# Fitting a minibinder to a charged and hydrophobic phosphatase surface

A site that mixes exposed leucines and a tryptophan with arginines, a lysine and a stretch of open backbone poses an awkward chemical problem. A binder has to cover the greasy groups without cutting off the polar ones from both water and a partner. The target here, a bacterial phosphotyrosine protein phosphatase I domain-containing protein, presented such a site to the four-stranded sheet of a 92-residue minibinder.

Target sequence: MTRPLRVVFVCAQNKLRSPTAEAVFRTMDGWEVTSAGTNRDAITPVSRDLLEWADVAVCMEKRHRDVLRQQFRGALPDERLVTLGIPDDYEFMDAALVALLERLVPWRLDGVTPRMDA

Starting binder: MIKLTKKILKKFAKKAKKLLKEEYGIKEAEVSIDIDPDDGMASVEIKAKKLLLIFQVALDGKMVEFAVGGKVSKKFLKSLDKVHAELLKELQ

Every structure and outcome below reflects a computational model's judgment of the interface, and none was measured in a laboratory. Each variant was made from the best design so far, called the incumbent, and compared with it.

## The central strands and the acidic edge

Q56H, in the binder's third strand, was predicted to bind about as tightly as the start. Glutamine had hydrogen-bonded to target R108 and to the backbone of T83 and L84. Histidine kept the L84 bond and lay against L84 and W107, while binder I54 lost touch with target L104. The added packing may have offset the losses, and Q56 stayed.

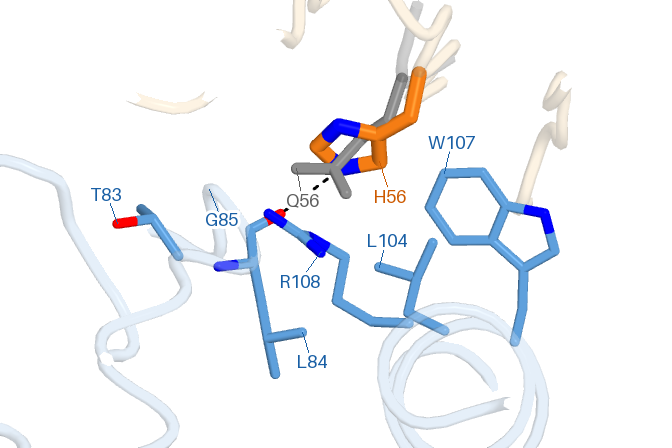
Q56H beside target T83, L84, W107 and R108, with the old side chain in gray, the new one in orange and target residues in blue. Dashes in these pictures mark polar contacts in a single prediction; a bond that most other predictions lack is treated as absent in the text.

The loop replacement D39V made predicted binding far weaker. Aspartate had formed a salt bridge with target R108, and with valine the binder could not be placed reliably. A hydrocarbon side chain cannot answer an arginine's charge, which probably explained the loss.

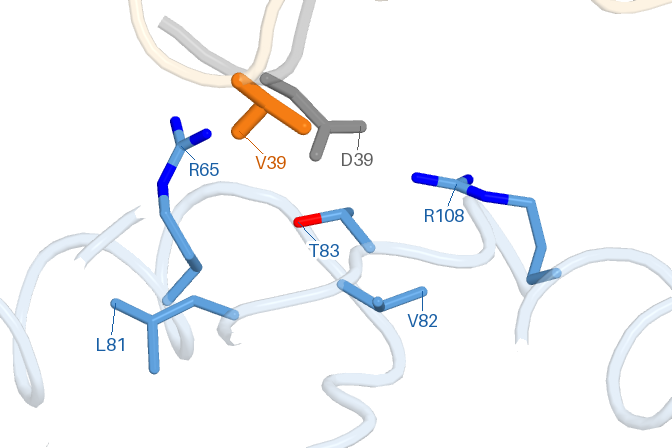
D39V, with the variant overlaid on the earlier design's pose, near target R65, T83 and R108.

A variant combining D36Y in the first strand with K47H in the second was also expected to bind much more weakly. Binder D36 had rested against target K62 and paired with R65, while binder K47 had paired with target D89. No dependable arrangement emerged without these salt bridges, and this variant alone could not say which replacement mattered.

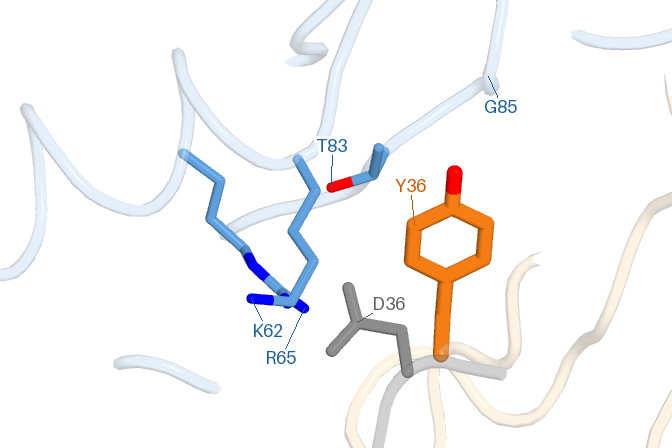
D36Y with target K62, R65, T83 and G85.

With M41Q, in the second strand, the design was predicted to bind more weakly. Methionine had lain against target W107 and R108, whereas glutamine made hydrogen bonds to R108 and the T83 backbone. These apparently did not repay the lost cover on the tryptophan, perhaps because an amide must give up bonds to water to make them.

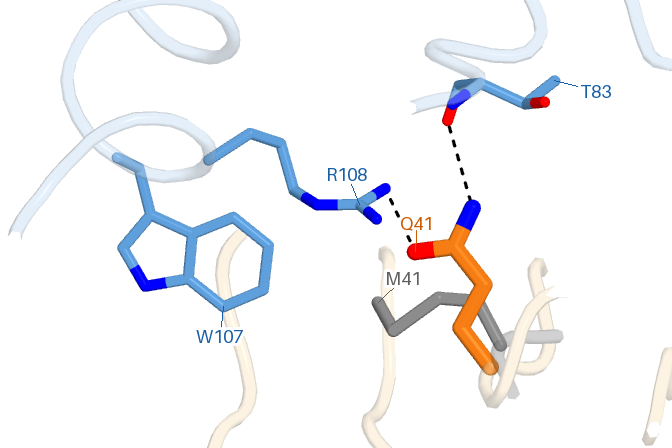
M41Q next to target T83, W107 and R108.

L52F and Q56Y, both in the third strand, together weakened modelled binding severely. Binder L52 had touched target P87, and Q56 had supplied its hydrogen bonds to the target's backbone and R108. The variant had no trustworthy placement. The larger rings may have crowded the interface, though neither could be blamed separately.

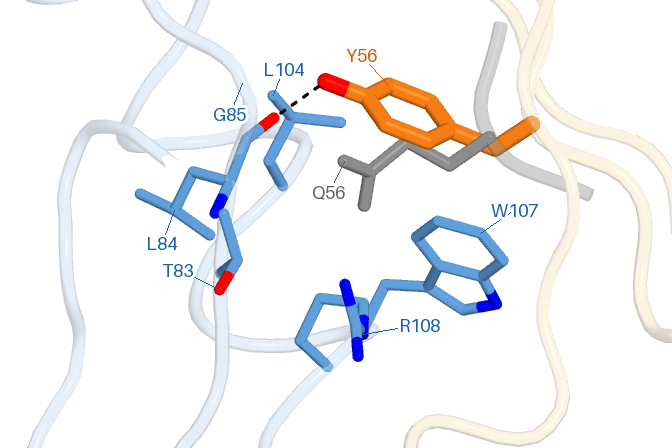
Q56Y among target T83, L84, L104, W107 and R108.

Pairing D38Y in the loop with V68W in the fourth strand gave a design computed to bind more weakly. Binder D38 had leaned on target R69 and formed a salt bridge with it, while V68 had only grazed target A99 and L100. The new complex was too uncertain to distinguish lost charge from added bulk, and the starting design remained the incumbent.

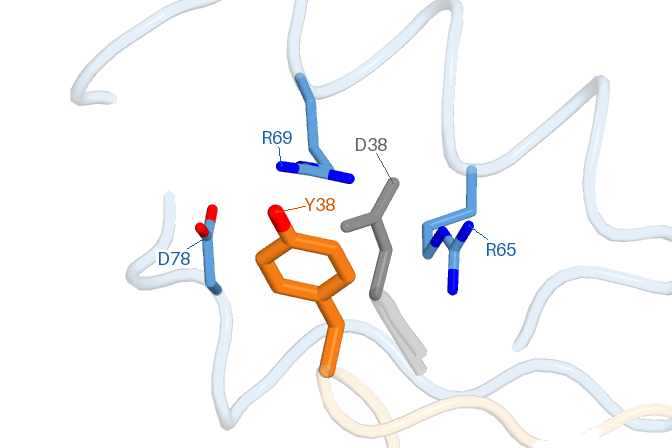
D38Y near target R65, R69 and D78.

## The fourth strand and the tryptophan-bearing helix

A58P in the third strand and E65I in the fourth were together predicted to bind more tightly, and both were carried forward. Alanine had made no lasting contact, but proline reached target W107. Isoleucine gave up glutamate's salt bridge to target R103 while still lying against R103 and W107. More hydrocarbon around the indole ring plausibly helped, although the credit belonged to the pair.

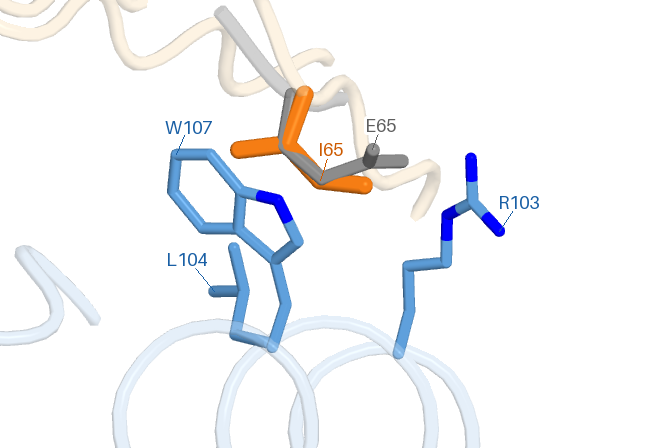
E65I facing target R103, L104 and W107.

On this new incumbent, I65Y with G69Y, also in the fourth strand, led to far weaker predicted binding. Binder I65 had covered target R103 and W107, and G69 had just brushed target A96 and L100. With no credible pose to inspect, crowding by either tyrosine was only a possibility.

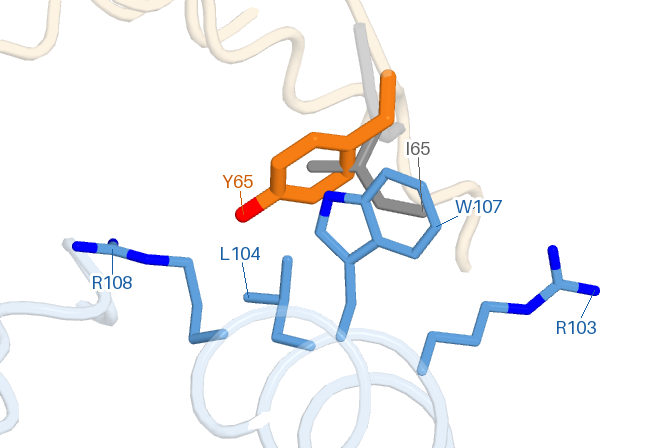
I65Y with target R103, L104, W107 and R108.

I65F combined with G70D, in the adjoining loop, was likewise modelled as binding much more weakly. Binder G70 had lain at the fringe of target A96, and the variant found no convincing placement. Phenylalanine might have overfilled isoleucine's place beside target W107, or the loop might have needed glycine's small size and flexibility.

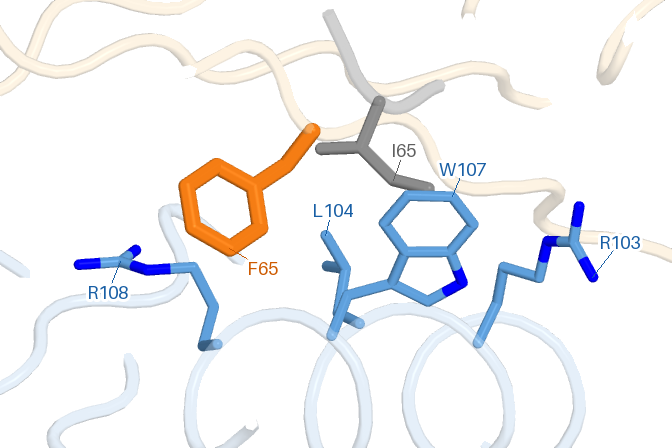
I65F alongside target R103, L104, W107 and R108.

F66Y tightened predicted binding and joined the incumbent. Both residues at this fourth-strand position used their backbone to hydrogen-bond with target R103. The added hydroxyl made no new target contact, so the contacts did not explain the gain.

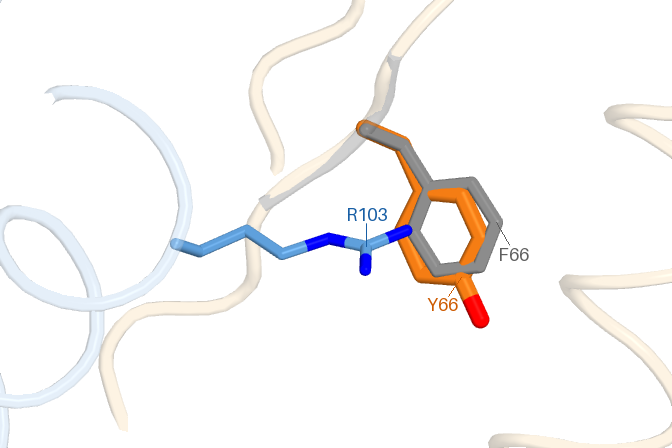
F66Y beside target R103.

One position along, A67K was expected to bind far more weakly. Alanine's methyl group had nestled against target R103 and L104, and the lysine variant could not be positioned with confidence. A long, positive side chain was probably a poor match for a small space bounded by a leucine and another positive charge.

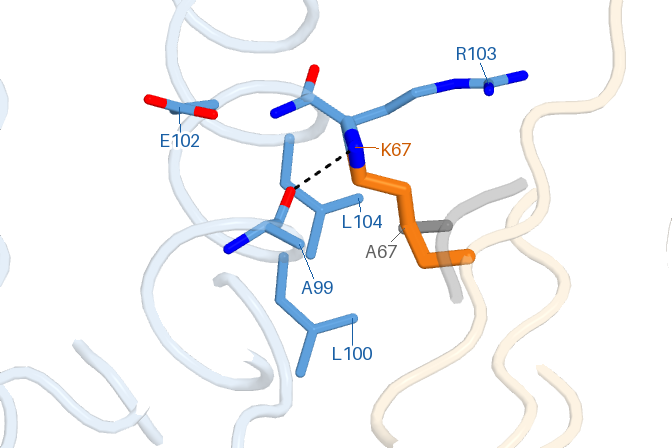
A67K among target A99, L100, E102, R103 and L104.

The loop variant M63D was predicted to bind more tightly and became the incumbent. Methionine had simply rested on target W107; aspartate kept that contact and added a hydrogen bond to it. Elsewhere, binder D39 gained a bond to the backbone of target T83. Tryptophan carries an NH donor on its otherwise greasy ring, and satisfying it may have supplied the benefit.

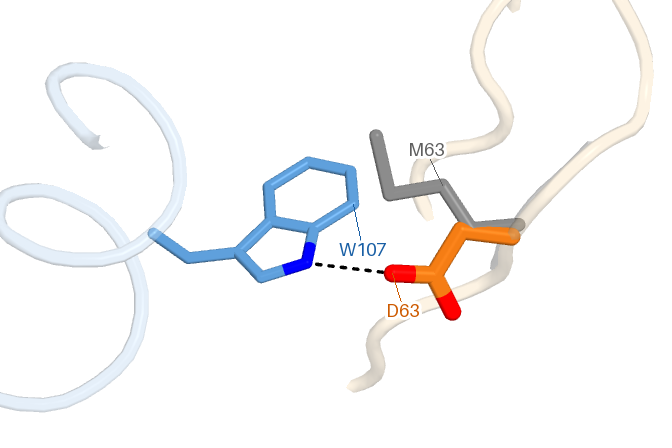
M63D next to target W107.

Y66N left predicted binding essentially unchanged, so tyrosine was retained. The backbone hydrogen bond to target R103 survived, and binder I65 picked up contact with target L104. A main-chain bond can persist under very different side chains, which may be why the ring was dispensable.

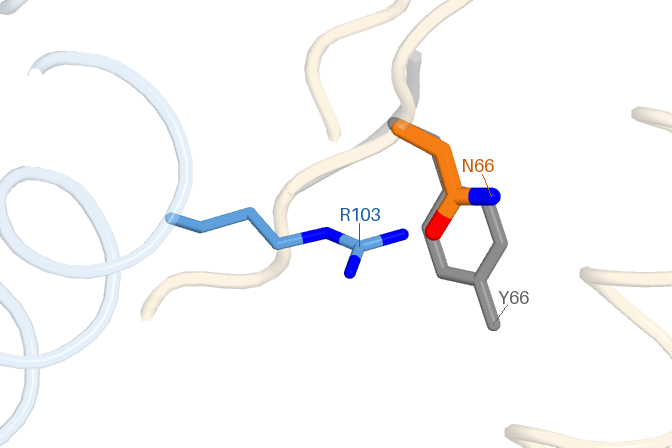
Y66N with target R103.

G69Y, now on its own, was computed to bind much more weakly. Tyrosine pressed on target A96, where glycine had hardly reached. Farther away, binder D38 lost its packing with target R69, D39 its bond to target T83, and E45 its contact with target G85. The ring seemed to prop the sheet away from the surface. This replacement could therefore have accounted for the earlier result with I65Y, leaving tyrosine at binder position 65 unjudged.

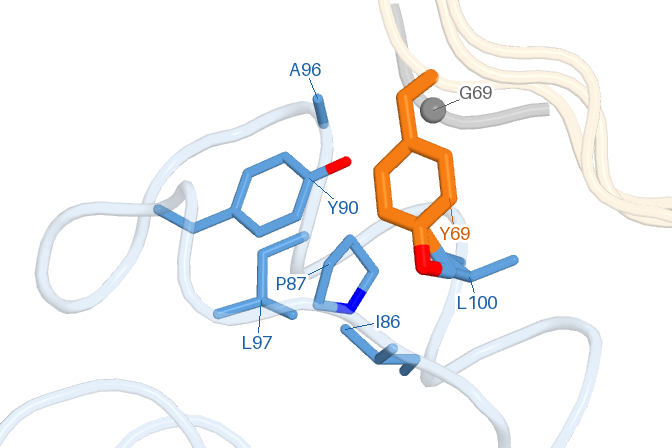
G69Y near target P87, Y90, A96 and L100.

## The target's loop and the flanks of the sheet

S43M and E45H, neighbors on the second strand, gave tighter predicted binding, and both were kept. Serine had lacked a steady partner, whereas methionine reached target L84. Histidine preserved glutamate's contact with target G85 and added a hydrogen bond to its backbone, and binder Q56 gained packing with target L104. The pair appeared to fit the target's loop more closely, but their contributions were not separated.

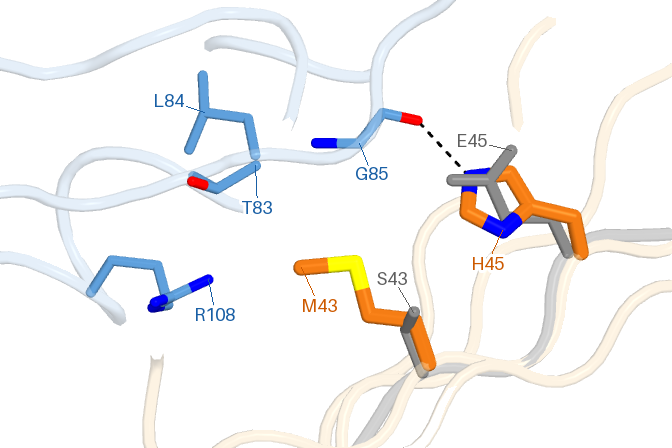
S43M and E45H beside target T83, L84, G85 and R108.

The fourth-strand variant V68S was predicted to bind more weakly. Like valine, serine only skimmed the target helix around A99 and L100. Binder M43 and A67 gained contact with target G85 and L100, respectively, but D36 lost a salt bridge to target K62 and D63 lost its hydrogen bond to target W107. Valine favors strand structure, so its role may have been to steady the sheet.

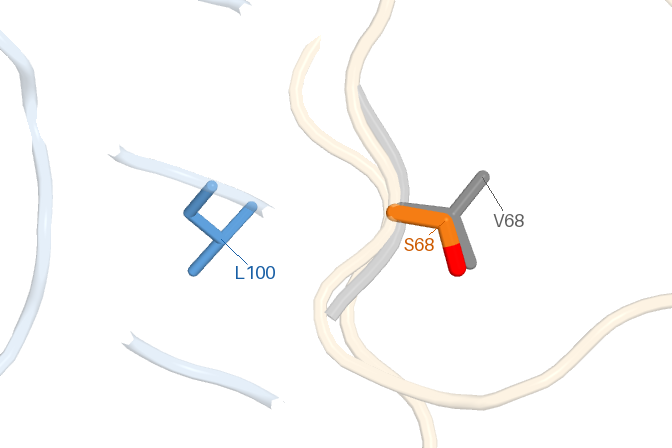
V68S near target L100.

I65L made no appreciable difference to modelled binding, and isoleucine stayed. Leucine covered target R103 and W107 as before and also reached L104, while binder Q56 gained contact with W107. Either aliphatic isomer seemed adequate, and extra contacts did not in themselves improve the design.

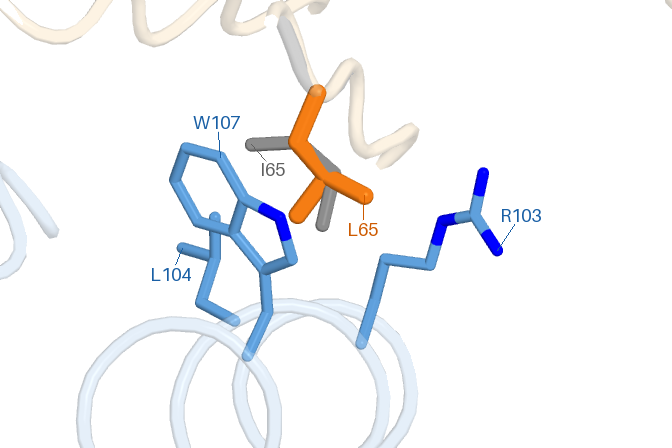
I65L facing target R103, L104 and W107.

When M41Q was combined with L52V, the variant was expected to bind more weakly. Glutamine again traded packing on target W107 and R108 for a bond to the T83 backbone. The shorter valine lost target P87 and barely reached Y90 and L100. New packing by binder M43 and Q56 evidently did not compensate. Since M41Q had already been unfavorable alone, the cost of L52V remained unclear.

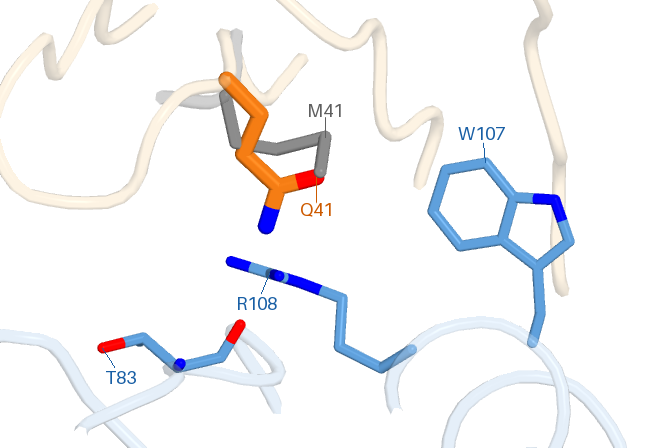
M41Q with target T83, W107 and R108.

K47H by itself was predicted to bind about as tightly as the incumbent and was not adopted. The salt bridge to target D89 gave way to glancing contact with P87 and D89. Binder D39 gained a salt bridge to target R65, and M41 lost contact with target W107. This tolerance pointed to D36Y as the likelier cause of the earlier pair's large loss, although the surrounding design had since changed.

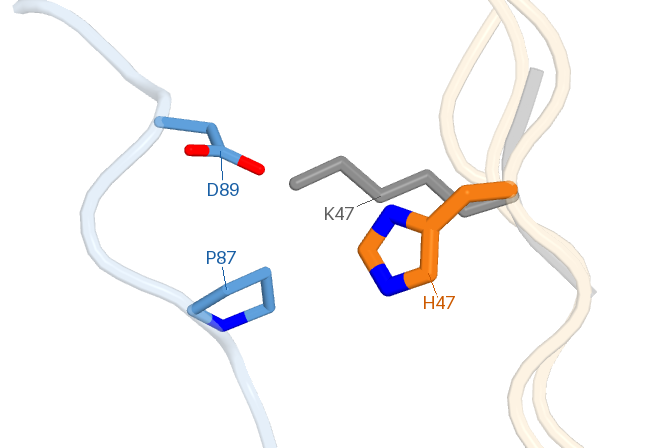
K47H beside target P87 and D89.

## The whole interface

The best design carried S43M, E45H, A58P, M63D, E65I and F66Y. It was predicted to bind far more tightly than the start, and its interface was modelled with confidence.

Final binder: MIKLTKKILKKFAKKAKKLLKEEYGIKEAEVSIDIDPDDGMAMVHIKAKKLLLIFQVPLDGKDVIYAVGGKVSKKFLKSLDKVHAELLKELQ

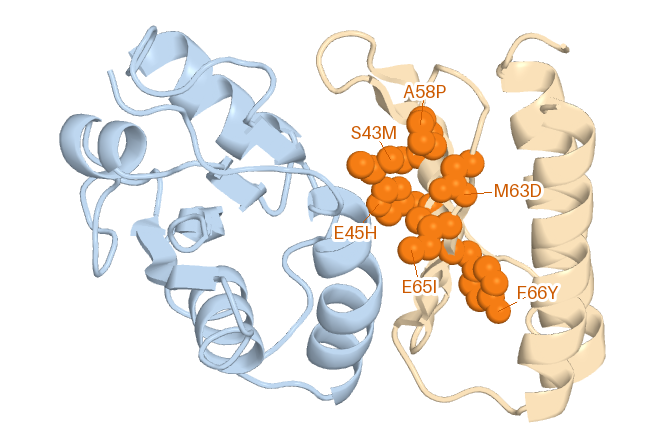
The final complex, with the target in pale blue, the binder in pale orange and side chains that differ from the start as orange spheres.

The predictions favored an acidic binder edge, with D34, D36, D38 and D39 facing target K62, R65, R69 and R108. The evidence was clearest for D39. Other salt bridges appeared less important, since those from binder positions 47 and 65 could be given up.

Around target W107, the favored design offered nonpolar packing from M41, P58 and an isoleucine or leucine at position 65, together with a hydrogen-bond acceptor at position 63. Along the target's loop from L84 to P87, it combined hydrophobic M43 and L52 with side chains able to bond to exposed backbone: histidine at position 45 and glutamine at position 56, where histidine was also tolerated.

Against the target helix, the predictions preferred small residues at binder positions 67 and 69, valine over serine at 68, and tyrosine or asparagine at 66, whose backbone met target R103. The replacements they most clearly discouraged were a nonpolar residue in place of D39, an amide in place of M41, a long positive side chain at 67 and a bulky ring at 69.